Engineer: The target is interleukin-9 from Scolopacidae, the sandpiper family, and the binder is a nanobody.

Target sequence: MNASMLSYILFSCLLLSVQAQNCSVREIIRYTNRLLEERSLGCPCRETAGSSCSCLPIAEPGHELACFVEGTEHMLNNNLPSNATIALLNRTFQVQRDRNLCESLARGKQCQYKTKGDVKEFLNKILRTYQAINKRRS

Starting nanobody: QVQLVESGGGLVQAGGSLRLSCVVSGSIEPYDAMGWYRQAPGKQRELVAAINDGDLTHYVDSVKGRFTISKDNAKKTVYLQMNSLKPEDTADYFCNLQFTAGGPYEVWGQGTQVTVSS

Co-folded model of the target and the binder:
């Protein structure tokens, strides 16, 4: 192993990291806004037994990706009409988690939250999280 | 106007294979997702598989490893390769396209029937 090849590999990784640090921000913002515009967002979150309404985790800082994966999986599994946008959003969060994209959103490996919210509150958390990343880059 | 036309359905024995095609006719605007959905008699329509413009895919658990979604942008066509078919896969299969711009706009095809006999 020579130092010249190591230097080229390290430089190439840094360039790809800079250019690939888009956490798919534009796509996630588009998908989330599409879901927020749908008229059937579900009902208010209730903690009572027998409620059909989803209560979804509102992530603490550093636990966003874990909670976004968990929350979108919950949406897919709880008899809401399955929607390609929700499914692809869930897959995008999984890719970001698994490829260590958006490191500030994945400092925690488990979803941690102080509160749960309804679908609208959960989606707004996603939207605000990625809008903040987008603003820091402009 | 955009129209989706599905084809490739039919009667097949359990364990068999079918390939569904969904041809997009008309002007194509940028899209976020294409998907295959199915609806059995008396049941709600459910997502089967989805693909976005960047070739990211999703499958429901009941079809993982058996079904493959793909697309051919030159032919404006989305495919669903269905292998190892089971009687529970019997349904009307619908193609869906969701556009990037203009709000929550989507288009559905008229469907193609798949019947899997035991």
């Amino acid at each position: 192993m020579n130092a010249s090849m190591l230097s080229y590999i390290l430089f190439s990784c840094l360039l790809l990291s800079v250019q690939a640090q888009n956490c798919s921000v534009r796509e996630i913002i588009r998908y989330t806004n599409r879901l927020l515009e749908e008229r059937s967002l579900g009902c208010p979150c209730r903690e009572t037994a027998g409620s059909s309404c989803s209560c979804l985790p509102i992530a603490e800082p550093g636990h966003e990706l874990a909670c976004f994966v968990e929350g979108t999986e919950h949406m897919l599994n709880n008899n809401l009409p399955s929607n390609a946008t929700i499914a692809l959003l869930n897959r995008t969060f999984q890719v970001q988690r698994d490829r260590n994209l958006c490191e500030s959103l994945a400092r925690g490996k488990q979803c941690q939250y102080k509160t749960k919210g309804d679908v609208k509150e959960f989606l707004n958390k996603i939207l605000r999280t990625y809008q903040a990343i987008n603003k820091r880059r402009s | 106007q955009v129209q989706l036309v599905e084809s490739g359905g039919g009667l097949v024995q359990a364990g068999g294979s079918l390939r569904l095609s969904c041809v997009v006719s008309g002007s194509i605007e940028p899209y976020d997702a294409m998907g295959w959905y199915r609806q059995a008699p008396g049941k709600q329509r459910e997502l089967v598989a989805a693909i976005n413009d960047g070739d990211l895919t999703h499958y429901v658990d009941s079809v993982k490893g058996r079904f493959t979604i793909s697309k051919d942008n030159a032919k404006k066509t989305v495919y669903l390769q269905m292998n190892s078919l089971k009687p529970e896969d019997t349904a009307d299969y619908f193609c869906n396209l969701q556009f990037t711009a203009g709000g929550p706009y989507e288009v559905w095809g008229q469907g193609t029937q798949v019947t899997v006999s035991s």

Where does it sit?

Analyst: On a mostly helical surface. One stretch of the target presents Arg30, Tyr31 and Arg34, and another runs from Ala84 to Thr92. Numbering is sequential along each chain, not by an antibody scheme. All structures and binding effects here are computed rather than measured, so they may be mistaken.

Engineer: Start with F99D/P104A in CDR3. Phe99's backbone hydrogen-bonds to target Arg34, and Pro104 grazes target Glu37.

Analyst: The calculation sees little difference, so the parent, our best design so far, stays. Asp99 keeps the bond, which needs no particular side chain, and Ala104 brushes Arg34.

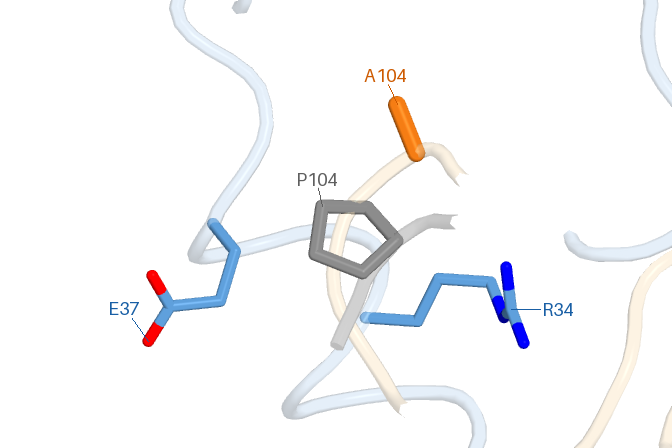
P104A near target Arg34 and Glu37, with the old side chain gray, the new one orange and target residues blue. In every panel, a dashed line is a polar contact in that particular model; the text follows the consensus of the predictions, so the two can differ.

Engineer: What about L56Y/Q98S? Leu56 in CDR2 rests against target Arg91 and Thr92, and Gln98 in CDR3 hydrogen-bonds to target Thr85.

Analyst: It ranks far worse, with no reliable placement on the target. A bulkier 56 and a shorter 98 may disturb both contacts, but their effects can't be separated.

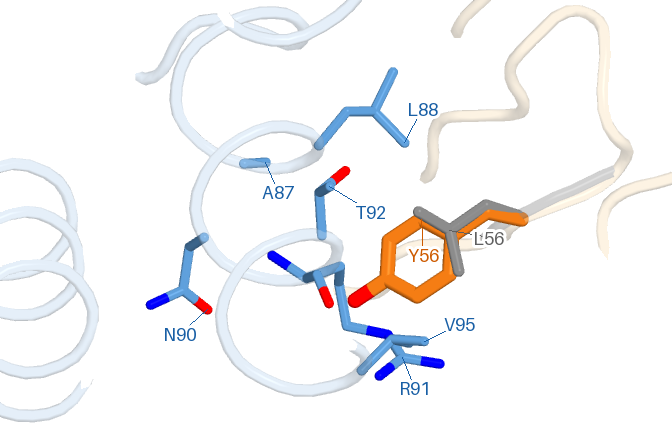
L56Y overlaid on the parent's pose, near target Leu88, Arg91 and Thr92.

Engineer: And G103Y/P104K? Both CDR3 residues skim target Glu37, and Gly103 also skims Arg34.

Analyst: The modelled interaction is essentially unchanged, and the parent stays. Neither new side chain makes a lasting contact, suggesting that this part of the loop is peripheral.

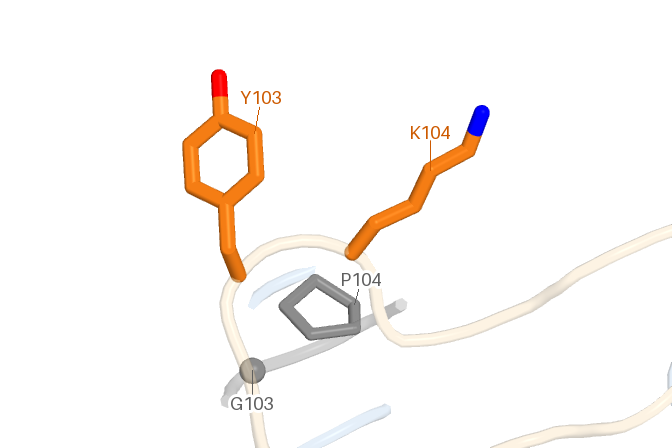
G103Y/P104K with the parent overlaid on the new pose and no target residue close enough to draw.

Engineer: Next is D32W/L56Y. Asp32 in CDR1 forms salt bridges with target Arg30 and Arg34 and touches target Tyr31. Leu56 lies on target Arg91 and Thr92.

Analyst: The pair is strongly disfavored by the calculation, and the pose becomes uncertain. Tryptophan cannot balance the arginines' charge, a plausible cost, though the tyrosine may contribute.

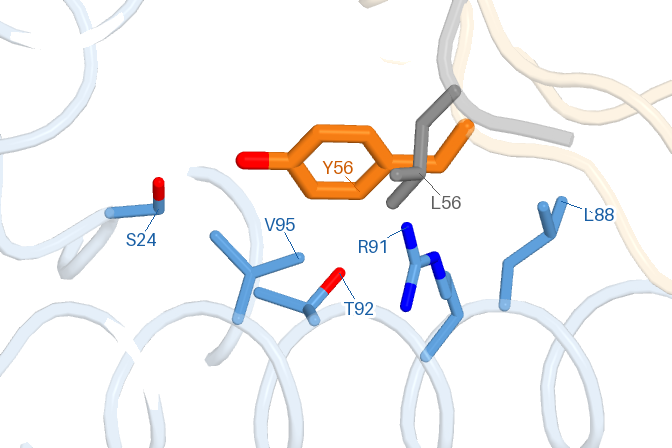
L56Y near target Leu88, Arg91, Thr92 and Val95.

Engineer: How does L56H/P104E fare? It changes that same leucine and the proline beside target Glu37.

Analyst: Far worse in the ranking, with no dependable pose. Histidine is more polar than leucine, and Glu104 could repel Glu37, but both explanations are guesses.

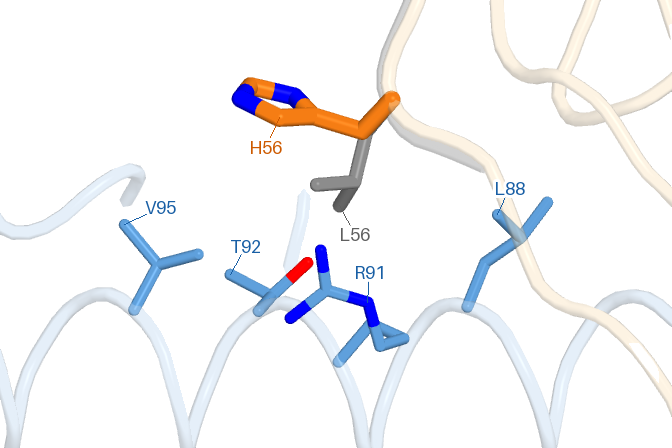
L56H overlaid on the parent's pose, near target Leu88, Arg91 and Thr92.

Engineer: Consider A50P/F99W. Ala50 in CDR2 sits against target Ala84 and Leu88, while Phe99 bonds to target Arg34 through its backbone.

Analyst: The modelled interaction gets stronger, and this becomes the parent. Pro50 and Trp99 keep those contacts. Binder Leu56 now reaches Leu88 and Pro104 leans on Arg34, although Thr57 loses its backbone bond to target Arg91 and Thr100 leaves target Arg30. Proline's compact ring may suit the nonpolar patch, but either mutation could be responsible.

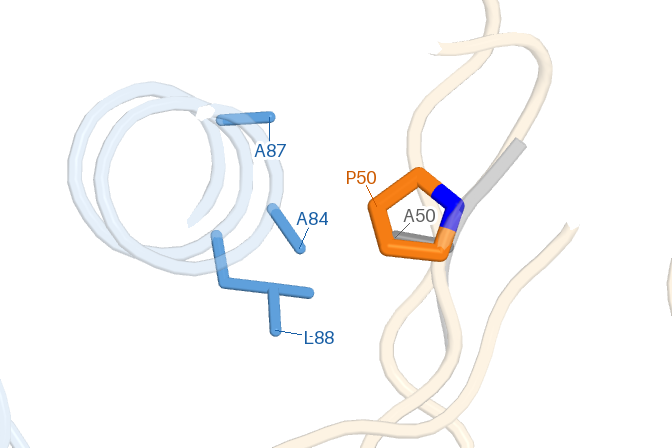
A50P beside target Ala84, Ala87 and Leu88.

Engineer: Then N52D/P104I? Asn52 in CDR2 hydrogen-bonds to target Tyr31 and touches Leu88. Pro104 lies against target Arg34 and Glu37.

Analyst: This is predicted to bind much more weakly. Both positions keep their contacts, and Ile104 adds target Glu38. Binder Tyr105 loses a backbone bond to Arg34, while Gln98 gains a hydrogen bond to it. The contacts hardly explain the drop, though placing a charge beside Leu88 may be costly.

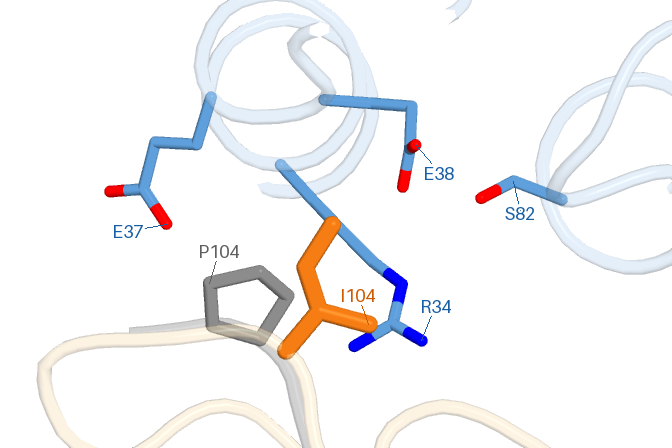
P104I beside target Arg34, Glu37 and Glu38.

Engineer: What of Y31D/P50R? The binder's own Tyr31, in CDR1, just reaches target Arg30, and Pro50 covers target Ala84 and Leu88.

Analyst: The calculation heavily disfavors it and finds no convincing pose. A long, charged arginine probably fits that nonpolar patch poorly, though it isn't tested alone.

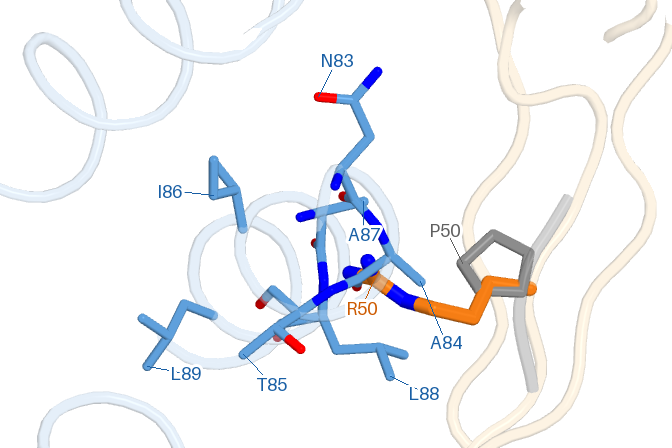
P50R overlaid on the parent's pose, near target Ala84, Ala87 and Leu88.

Engineer: Take D32Y/N52I. Asp32 pairs with target Arg30 and Arg34, and both it and Asn52 hydrogen-bond to target Tyr31.

Analyst: That ranks far below the parent, and its placement is unreliable. Losing the acid and the hydrogen-bonding amide together plausibly removes the anchors on this helix.

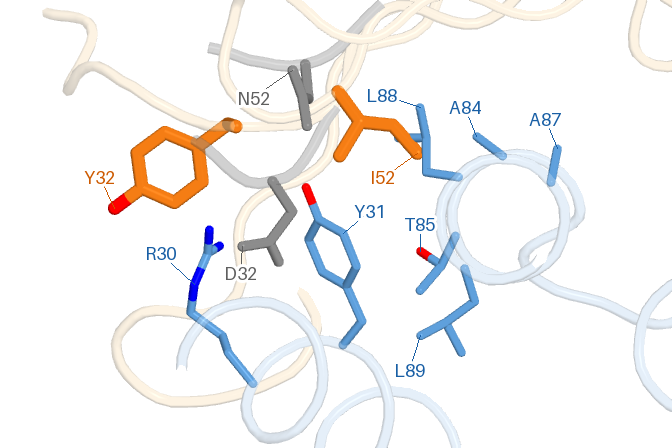
D32Y/N52I overlaid on the parent's pose, near target Arg30, Tyr31 and Leu88.

Engineer: And Q98E/A101G? Gln98 touches target Arg34 and hydrogen-bonds to Thr85. Ala101 in CDR3 has no stable contact.

Analyst: The modelled interaction gets much weaker. Glu98 keeps those contacts and adds a salt bridge to Arg34, but binder Pro104 and Tyr105 both let go of that arginine. Gly101 stays unengaged and might loosen the loop. An added salt bridge doesn't guarantee a gain.

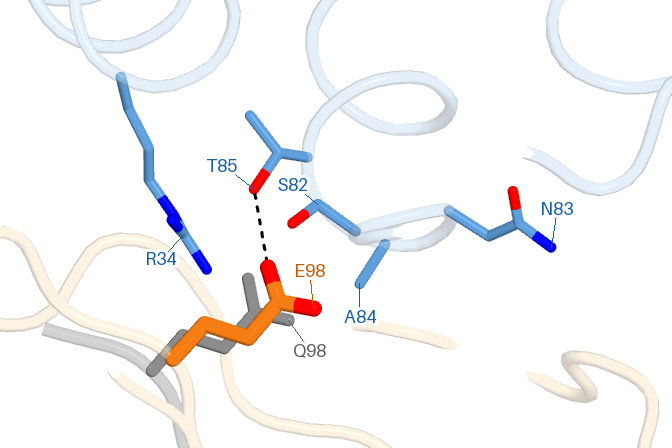
Q98E near target Arg34, Ala84 and Thr85.

Engineer: How about Y31S/G103N? Binder Tyr31 grazes target Arg30, and Gly103 grazes target Glu37.

Analyst: It ranks worse. Neither replacement holds a contact. Binder Thr100 settles against Arg30 and Arg34, but Asp32 loses its bridge to Arg34, and Gln98 and Pro104 stop packing there. The harm seems indirect, perhaps through shifted loops.

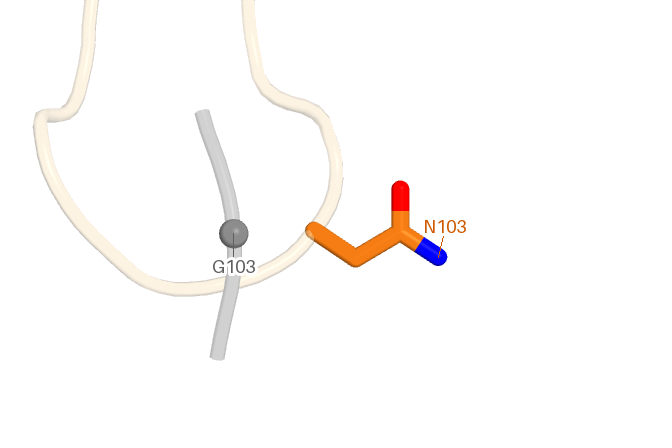
G103N with the parent overlaid on the new pose and no target residue within drawing range.

Engineer: Now P30S/H58F. Pro30 in CDR1 has no persistent contact, and His58 in CDR2 touches target Ala87.

Analyst: This is predicted to bind more tightly and takes over as the parent. Phe58 spreads across target Leu76, Ala87 and Arg91, and binder Thr57 regains its backbone bond to Arg91. Ser30 remains unengaged, so the nonpolar ring is the likelier cause, though that isn't isolated.

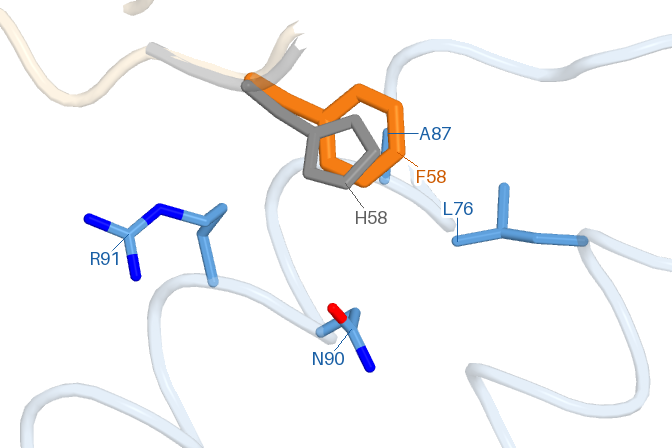
H58F among target Leu76, Ala87 and Arg91.

Engineer: What happens with L56S/T100N? Leu56 now covers target Leu88, Arg91 and Thr92, while Thr100 in CDR3 only brushes target Arg34.

Analyst: The modelled interaction weakens. Ser56 merely skims target Glu27 and Leu88, and the Thr57 bond disappears. Asn100 gains a hydrogen bond to target Glu37, which apparently cannot make up for the lost packing.

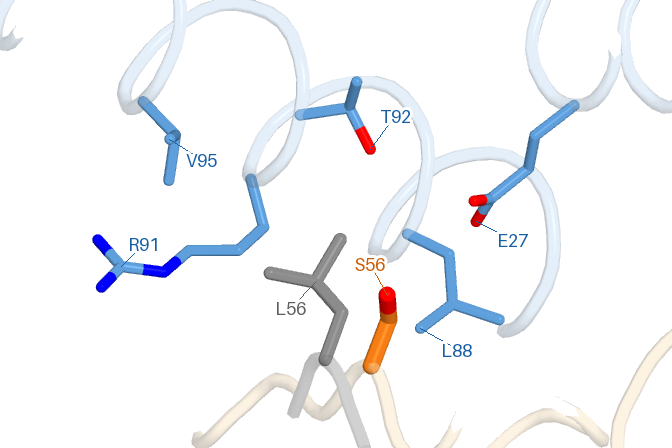
L56S near target Glu27, Leu88, Arg91 and Thr92.

Engineer: And I28V/Q98E? Ile28 in CDR1 makes no steady contact, and Gln98 still meets target Arg34 and Thr85.

Analyst: It ranks level with the parent, which stays. Glu98 again bridges to Arg34, Val28 stays unengaged, and the Thr57 bond goes. So glutamate can be tolerated, and the earlier drop may reflect Gly101 or the different parent.

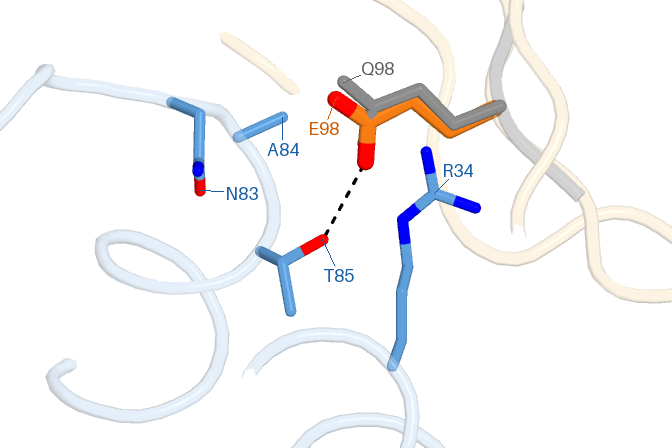
Q98E beside target Arg34 and Thr85.

Engineer: Next, A33M/Q98S. Ala33 in CDR1 lightly touches target Ala84 and Leu88, and Gln98 has those same partners, Arg34 and Thr85.

Analyst: The calculation has no real preference, so neither mutation is kept. Met33 packs against target Tyr31, Ala84, Thr85 and Leu88. Ser98 loses contact, and binder Asp32 gives up Tyr31 and its bridge to Arg34. The new packing may offset those losses.

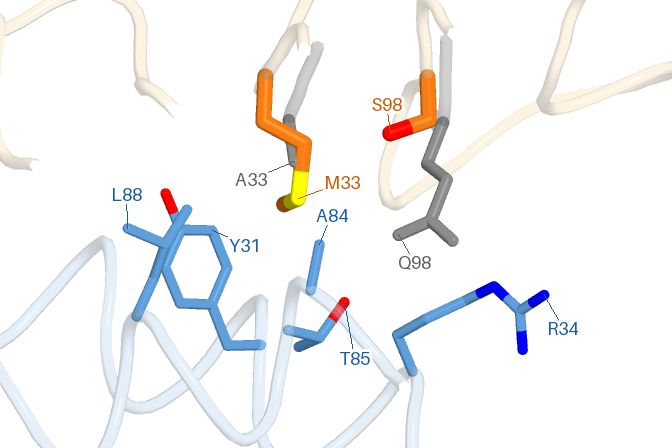
A33M/Q98S among target Tyr31, Arg34, Ala84, Thr85 and Leu88.

Engineer: What about T57R/Y105Q? Both use backbone hydrogen bonds, Thr57 in CDR2 to target Arg91 and Tyr105 in CDR3 to target Arg34.

Analyst: Predicted binding hardly moves, and the parent stands. Gln105 keeps its bond, while Arg57 only grazes Arg91, and the binder's framework Tyr37 picks up target Ser82. Neither original side chain looks essential.

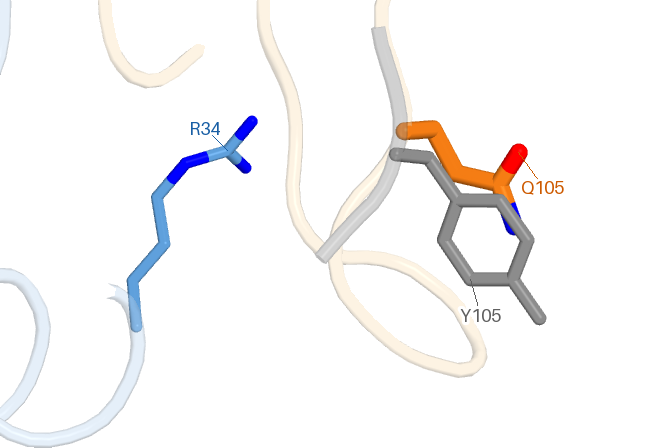
Y105Q beside target Arg34.

Engineer: And D32E/L56Y? Asp32 bridges target Arg30 and Arg34, and Leu56 lies across target Leu88, Arg91 and Thr92.

Analyst: It is disfavored by the calculation. Glu32 keeps Arg34 and target Tyr31 but loses Arg30. Tyr56 trades Leu88 for target Val95, and the Thr57 bond is lost. Tyrosine can evidently be accommodated, but the longer acid, the larger ring or both seem to fit less well.

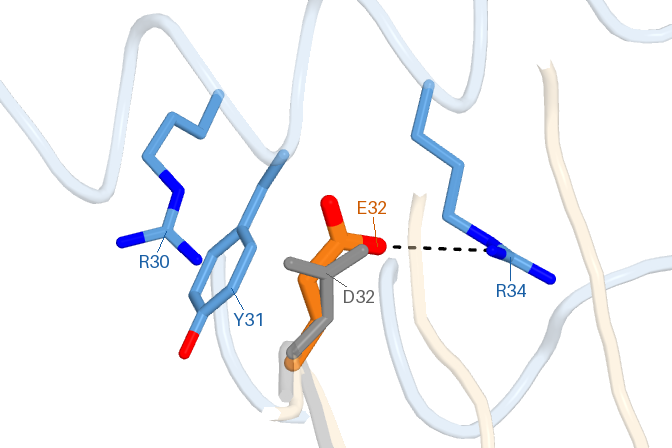
D32E near target Arg30, Tyr31 and Arg34.

Engineer: Which design comes out best overall?

Analyst: The one carrying P30S/A50P/H58F/F99W. It ranks far better than the start, and its interface is predicted with confidence.

Final nanobody: QVQLVESGGGLVQAGGSLRLSCVVSGSIESYDAMGWYRQAPGKQRELVAPINDGDLTFYVDSVKGRFTISKDNAKKTVYLQMNSLKPEDTADYFCNLQWTAGGPYEVWGQGTQVTVSS

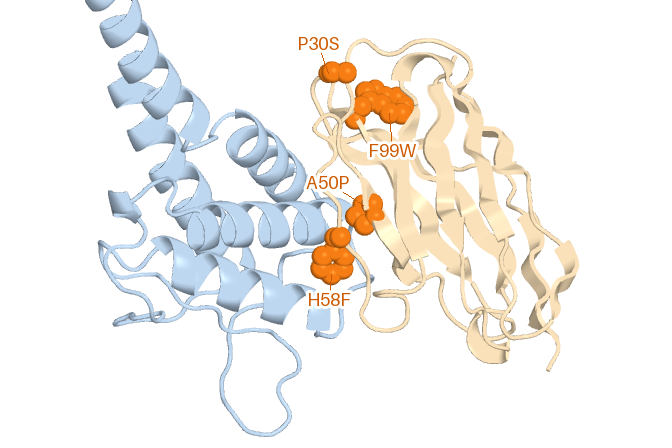
The final complex, with the target pale blue, the binder pale orange and side chains that differ from the start as orange spheres.

Engineer: So what does this target want from a binder?

Analyst: The predictions favor polar anchors on one helix and nonpolar packing on the other. For target Arg30, Tyr31 and Arg34, that means a short acid at binder position 32 and a neutral hydrogen-bonding amide at 52. Binder positions 99 and 105 hold Arg34 through the backbone, so loop shape may matter more than side chain there. Gln98 reaches target Thr85 but is replaceable in some combinations.

Across target Leu76, Ala84, Ala87, Leu88, Arg91 and Thr92, they favor a compact nonpolar residue such as proline at binder position 50, leucine at 56 and phenylalanine at 58. Avoid aromatics at 32, a large charged residue at 50, and replacing Asn52 or Leu56, since every variant doing so ranks worse. All these mutations come in pairs, so each single-position preference remains an inference.